Interviewer: The target is a hemerythrin-like domain-containing protein from Magnetospirillum sp. UT-4.

Target sequence: MHSWMAGGHMVSGDLRVHWKDSFAVGDPTIDAQHKAFFEDINRLAEALDGDAPHQAAITFYRAFRRDLARHFREEEEILQATGFPDLSAHGAEHEALLASVQGMEEMLRDYPDTADLRLMLRRLFQALIEHVIGEDMRYRPYLRQGSAP

Starting minibinder: MEEEKEKIIKELKELLKELEEVEKESKGSSDILMGVLYFEIGFLLFKLGGISLEEFNKIFKKAIKIKETENPEIYEKLIKIEEKLDKLRERIRR

Computed backbone of the complex, before any changes:
Amino acid sequence: MHSWMAGGHMVSGDLRVHWKDSFAVGDPTIDAQHKAFFEDINRLAEALDGDAPHQAAITFYRAFRRDLARHFREEEEILQATGFPDLSAHGAEHEALLASVQGMEEMLRDYPDTADLRLMLRRLFQALIEHVIGEDMRYRPYLRQGSAP
Amino acid sequence: MEEEKEKIIKELKELLKELEEVEKESKGSSDILMGVLYFEIGFLLFKLGGISLEEFNKIFKKAIKIKETENPEIYEKLIKIEEKLDKLRERIRR
Repeated sequence: MHSWMAGGHMVSGDLRVHWKDSFAVGDPTIDAQHKAFFEDINRLAEALDGDAPHQAAITFYRAFRRDLARHFREEEEILQATGFPDLSAHGAEHEALLASVQGMEEMLRDYPDTADLRLMLRRLFQALIEHVIGEDMRYRPYLRQGSAP
Repeated sequence: MEEEKEKIIKELKELLKELEEVEKESKGSSDILMGVLYFEIGFLLFKLGGISLEEFNKIFKKAIKIKETENPEIYEKLIKIEEKLDKLRERIRR
């Protein structure tokens, strides 16, 4: 409803994304992790607009980073077993996203007023969401052939 | 398709150079929008194959060295860069 874009430029109004069953890739582990990340991103977006204590935000962000790294590793292991042909390029995007998430953690520690970092965090989270909705869908057909329990 | 992709990569590299010039004019001051533009241009170049992962990481290090600026002229230049980037994003979707 309201945009709080300054200067008439939309940098992304609401970061919140609605999980849809159509986003599922068909592996119960990956799908559960993707759902959890959507929820975490929405909570982080709310915290960016709120008055969360700085130390609590850093602690939460650090846990998010560790969970994301674990998710990417486990996803790649599953995809390796499927024969997904673009796994190398997919993993390279994971590395770029993880490096960006780690760099943002360093900014949060070194820059105590997180309000100024809000725009960057929103754009990073947008990139993570677009990875799940777009790039991860490319491997969906390969999971149906050898889905793990 | 490949010619259009290479043309877009070249235009993104020109836009990155334009952003670097705006950074120099700021004399070490920068706006959060400058950092966002470094990230967005760099990540898009990486996804298109225009730069390596190592090159993207160097660009992102610039993006996270943010200091506030009070120069409206710098901000206006950043907005124009953002407008050019938005047009390139639309061409990529086609």

Designer: All structures and binding outcomes here are computed predictions, not measurements.

Interviewer: What do F39W and R93Y do to the binder in the first trial?

Designer: Together they are predicted to boost binding greatly, and this design becomes the current lead. In helix 2, Phe39 lies against target Met120, Arg123, Leu124 and Ala127. Tryptophan trades Met120 for Met104 and adds a hydrogen bond to Ser100, which phenylalanine's ring cannot donate. In helix 4, Arg93 has no lasting contact, whereas tyrosine rests on target Gln126 and Glu130. The binder also shifts, so the credit can't be divided.

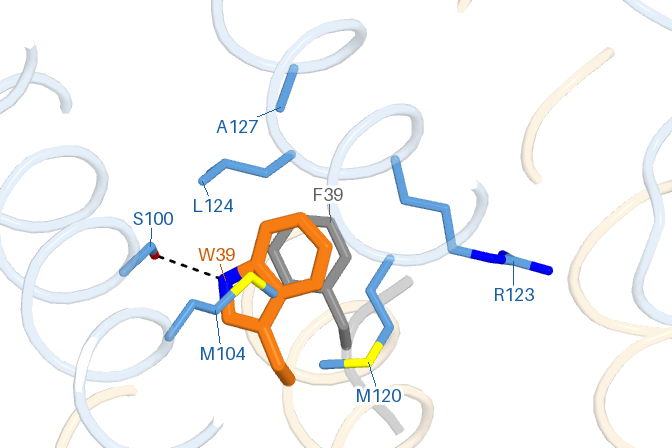
F39W among target Ser100, Met104, Arg123 and Leu124, with the old side chain gray, the new one orange and target residues blue. In every panel, a dashed line is a polar contact in that particular model; a bond that most other predictions lack is treated as absent in the text.

Interviewer: Next come L33D, L53V, I79Y and Y93P.

Designer: Predicted affinity is far lower. Proline gives up Tyr93's contacts and may disrupt helix 4, while Asp33 brings negative charge near target Asp116. Val53 keeps leucine's contacts and adds target Ala92, and position 79 stays disengaged.

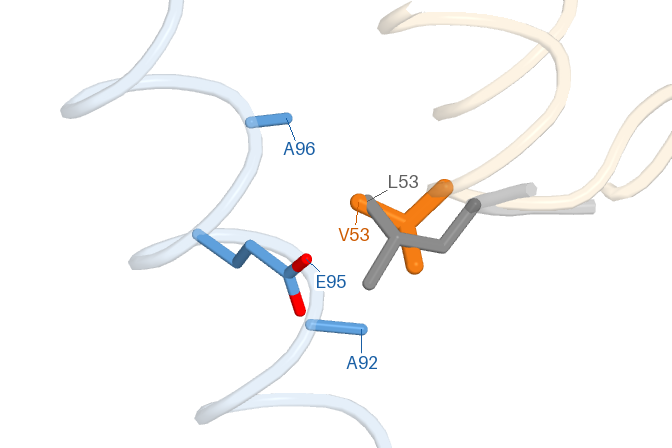
L53V beside target Ala92, Glu95 and Ala96.

Interviewer: What about I32G with V36I?

Designer: The pair is predicted to be harmless, with no real gain, so the current lead stays. Glycine swaps loop residue Ile32's packing on target Tyr111 and Met120 for a backbone hydrogen bond to Tyr111. The larger Ile36 keeps Met120 and reaches target Tyr111 and Leu119, perhaps compensating.

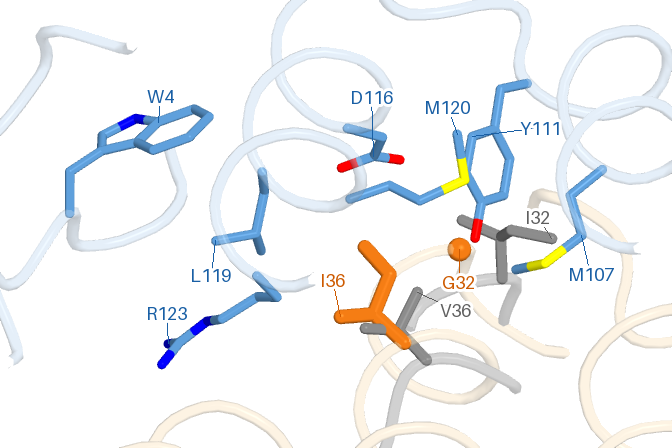
V36I and I32G near target Tyr111, Leu119 and Met120.

Interviewer: And F56Y, E82H, R89I and Y93R?

Designer: That set is expected to hurt. Histidine replaces Glu82's salt bridge to target Arg123 with a hydrogen bond, and the binder shifts, parting Trp39 from target Met104. Those losses may outweigh the gains: Tyr56 bonds to target Ser100, Ile89 meets His9 and Arg93 pairs with Glu130.

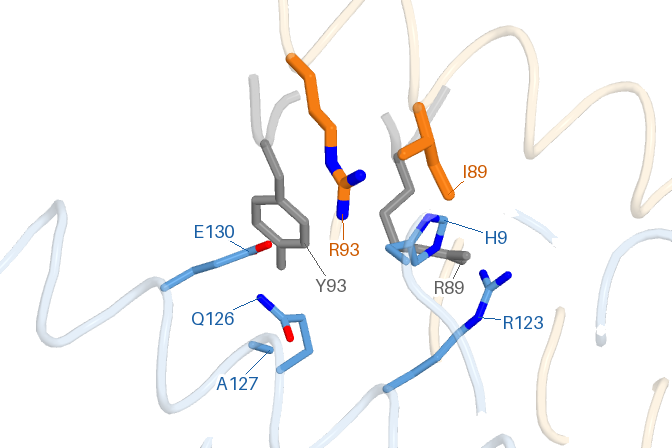
Y93R and R89I near target His9, Gln126 and Glu130.

Interviewer: Suppose the changes are W39F, L53K, F56Y and Y93R.

Designer: They are predicted to diminish binding sharply. No reliable placement of the binder emerges, so new contacts can't be read. The set undoes both earlier gains and puts a charge where Leu53 covers target Glu95 and Ala96, but no single culprit is identifiable.

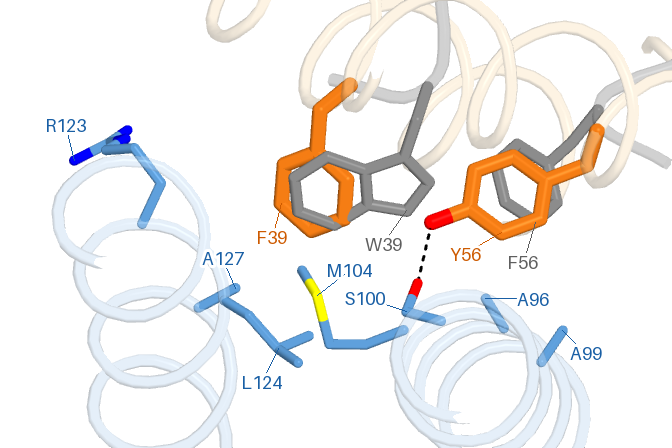
W39F and F56Y with target Ala96, Ser100 and Met104.

Interviewer: How does the trial of S30G, D31R, F60L and I66V go?

Designer: Predicted affinity is higher, and all four carry forward into the current lead. Asp31 has no stable partner, but arginine there forms salt bridges with target Asp113 and Asp116, plausibly suiting that acidic patch. Neighbouring Ile32 gains a backbone hydrogen bond to Asp116. In helix 3, Leu60 keeps phenylalanine's contact with target Ala99 and Ser100 but leaves Gly103. Positions 30 and 66 make no lasting contact.

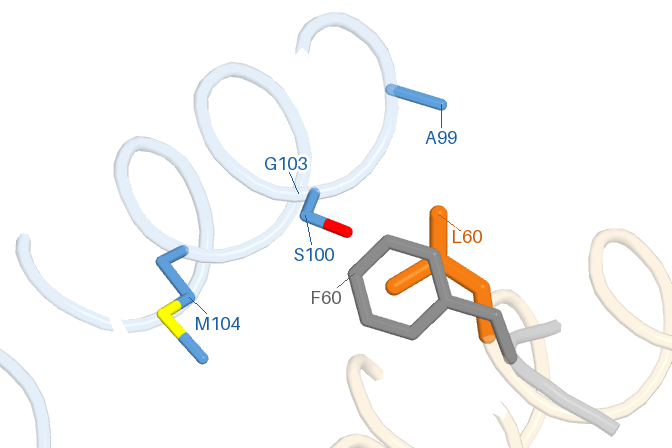
F60L beside target Ala99, Ser100 and Gly103.

Interviewer: What follows from E40A and R89E?

Designer: They are predicted to be harmful. Glu89 turns a likely repulsion from target Arg123 into a salt bridge, but alanine removes Glu40's bridge and most of its packing there. Ile32 also loses its bond to target Asp116. Apparently the new charge pair doesn't make up for this.

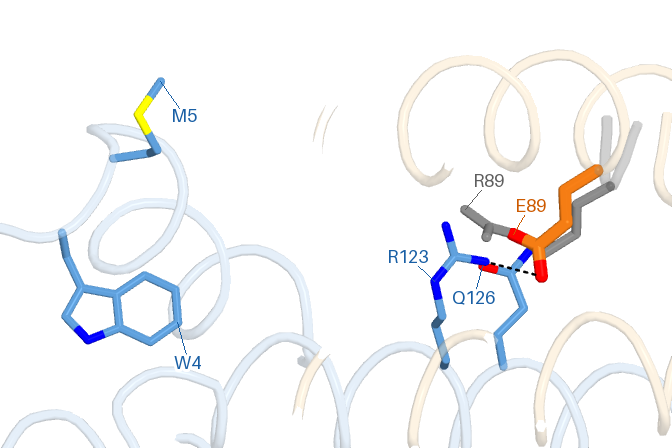
R89E near target Arg123 and Gln126.

Interviewer: Then I64K with E82H?

Designer: This pair is expected to hurt. Lys64 stays against target Gly103 and turns isoleucine's packing on Glu106 into a salt bridge. However, His82 leaves target Arg123 for Leu119, and binder Arg31 loses target Asp113, which may cost more.

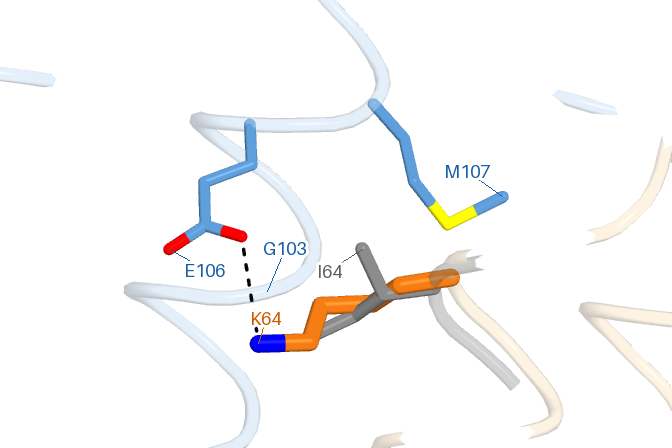
I64K beside target Gly103, Glu106 and Met107.

Interviewer: Take R31A, F46Y, A63F and L85F.

Designer: Predicted affinity is much lower. Alanine cannot keep Arg31's salt bridges, a likely cost, and the binder shifts. Tyr46 bonds to the backbone of target Ala92 but loses phenylalanine's packing on Glu93. Phe63 reaches target Met107, which alanine only brushes, while Phe85 finds no partner.

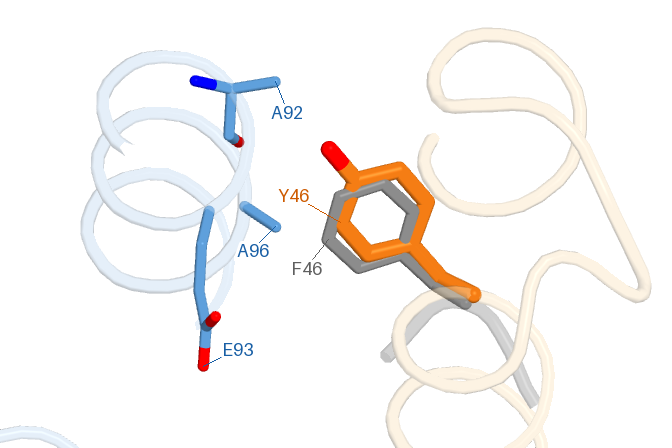
F46Y beside target Ala92, Glu93 and Ala96.

Interviewer: What happens with I64F, E82Q, D86Q and R94S?

Designer: These are predicted to diminish binding. Phe64 leaves target Glu106 and spreads over Ser100, Gly103, Met107 and Met120. But the neutral glutamines give up the salt bridges from Glu82 and Asp86 to target Arg123, and the extra packing seems not to repay that. Position 94 is uninvolved either way.

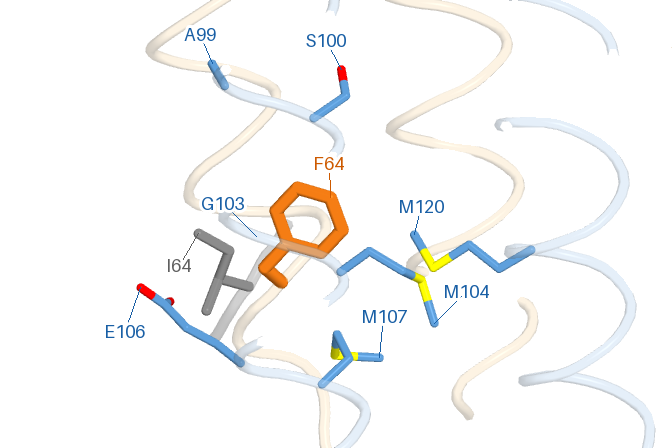
I64F among target Ser100, Gly103, Met107 and Met120.

Interviewer: And R31Q, F56L, N57S and A63L?

Designer: They are expected to hurt considerably. Uncharged Gln31 loses both target aspartates, the most evident loss. Leu56 still touches target Ala96, and Ser57 gives up only a faint contact with Ala99. Leu63 gains target Gly103 and Met107, but binder Ile64 loses Gly103, possibly through crowding.

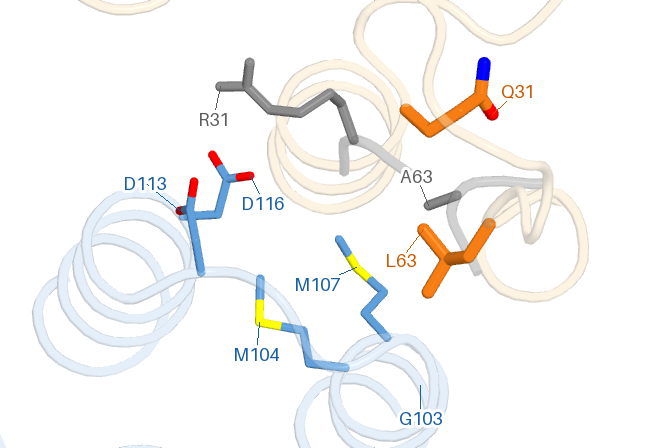
A63L and R31Q with target Gly103, Met107, Asp113 and Asp116.

Interviewer: How do L33N and E82K fare?

Designer: The pair is predicted to be very harmful. Lys82 touches target Trp4 and Met5 but sets a positive charge beside Arg123, probably turning attraction into repulsion. Asn33 trades leucine's nonpolar contact with target Leu119 for Tyr111 and Asp116. The binder moves, and Arg31's salt bridges disappear.

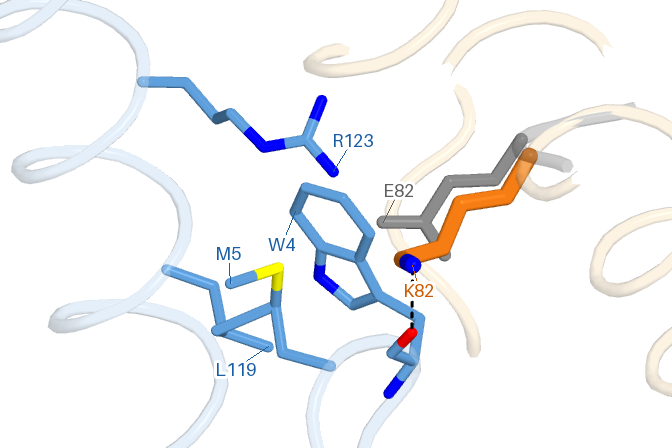
E82K near target Trp4, Met5 and Arg123.

Interviewer: What about E40F and N57Q?

Designer: Predicted affinity is lower. Phe40 still lies against target Arg123 but cannot form glutamate's salt bridge, suggesting that packing alone is not enough here. Gln57 loses asparagine's light touch on target Ala99, and Ile32's backbone bond goes too.

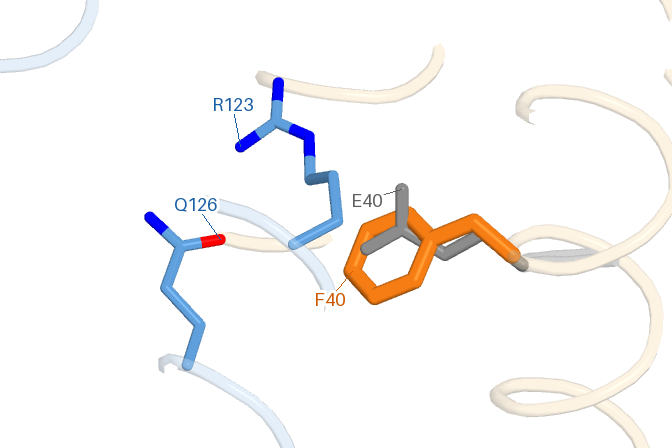
E40F with target Arg123 and Gln126.

Interviewer: Consider R31D, L60F, E68N and Y93R.

Designer: That combination is predicted to diminish binding greatly. Asp31 loses the bridges to target Asp113 and Asp116, whose charge it now shares. Phe60 regains target Gly103, Arg93 replaces tyrosine's packing on Glu130 with a salt bridge, and position 68 has no partner either way. The loop's lost hold seems the likeliest cause.

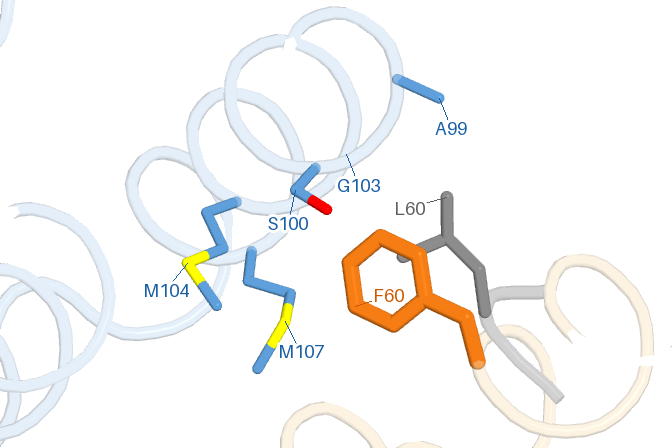
L60F beside target Ala99, Ser100 and Gly103.

Interviewer: What do R31N, W39M, F46L and L60R do?

Designer: They are expected to hurt badly. Met39 touches only target Ser100 and Gly103, losing tryptophan's hydrogen bond and broad nonpolar contact. Leu46 keeps only target Ala96, and Asn31 loses the aspartates. Arg60 gains a salt bridge to target Glu106, seemingly too little in return.

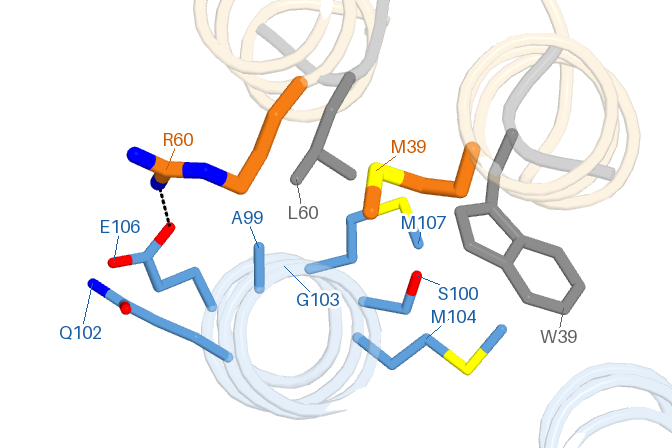
W39M and L60R near target Ser100, Gly103 and Glu106.

Interviewer: And the trial of L53W with R89Y?

Designer: Predicted affinity is lower, though the contacts don't really explain it. Trp53 touches target Glu95 and Ala96 as leucine does. Tyr89 removes the like charge near target Arg123, reaches His2 and hydrogen bonds to Gln126 and Glu130. Elsewhere, packing on target Glu93 passes from binder Phe46 to Lys47.

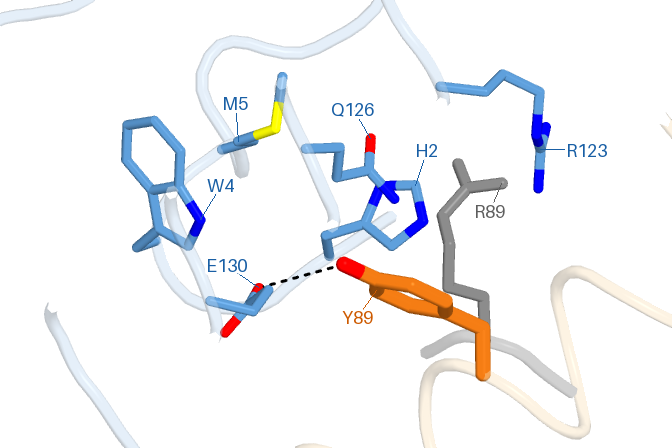
R89Y near target His2, Gln126 and Glu130.

Interviewer: What about E40P, K47R, R89E and E90S?

Designer: These are predicted to be strongly harmful. Proline removes Glu40's salt bridge and probably distorts helix 2, although Glu89 again pairs with target Arg123. Arg47 keeps lysine's bridge to target Glu93 but trades Glu135 for Glu130 and the backbone of Ala127. Position 90 stays uninvolved.

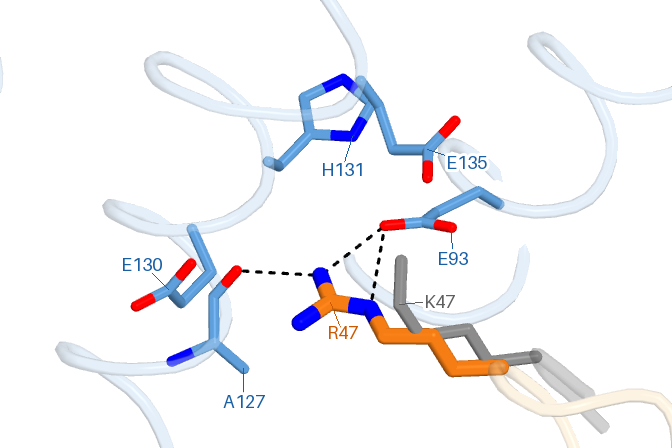
K47R among target Glu93, Ala127, Glu130 and Glu135.

Interviewer: Which design comes out best overall?

Designer: The one carrying S30G, D31R, F39W, F60L, I66V and R93Y. Its predicted affinity is far higher than the starting design's, and its interface is modelled with confidence.

Final sequence: MEEEKEKIIKELKELLKELEEVEKESKGSGRILMGVLYWEIGFLLFKLGGISLEEFNKILKKAIKVKETENPEIYEKLIKIEEKLDKLRERIYR

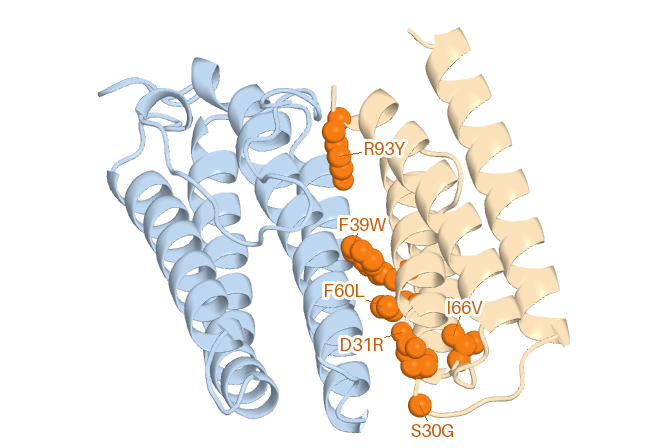
The whole final complex, with the target pale blue, the binder pale orange and side chains that differ from the start as orange spheres.

Interviewer: So what does this target want from a binder?

Designer: The predictions favor an aromatic centre flanked by matched charges, though the changes come in groups, so individual roles are inferred. Binder Trp39 supplies a broad ring against target Met104 and Leu124 and a hydrogen bond to Ser100. Phe43, Phe46, Leu53 and Phe56 gather nonpolar side chains around target Ala96, with Leu60 and Ile64 continuing along that helix. Tyr93 rests on target Glu130.

For charge, they favor arginine at binder position 31, facing target Asp113 and Asp116, with Ile32 packed alongside. Binder Lys47 pairs with target Glu93 and Glu135, and Lys67 with Asp110. Target Arg123 calls for acidic side chains at binder positions 40, 82 and 86.

The predictions argue against neutralizing or reversing the charges at 31, 40 and 82, shrinking Trp39, or putting proline in the contacting helices. Extra bulk or a new salt bridge is not expected to help when established contacts are lost along the way.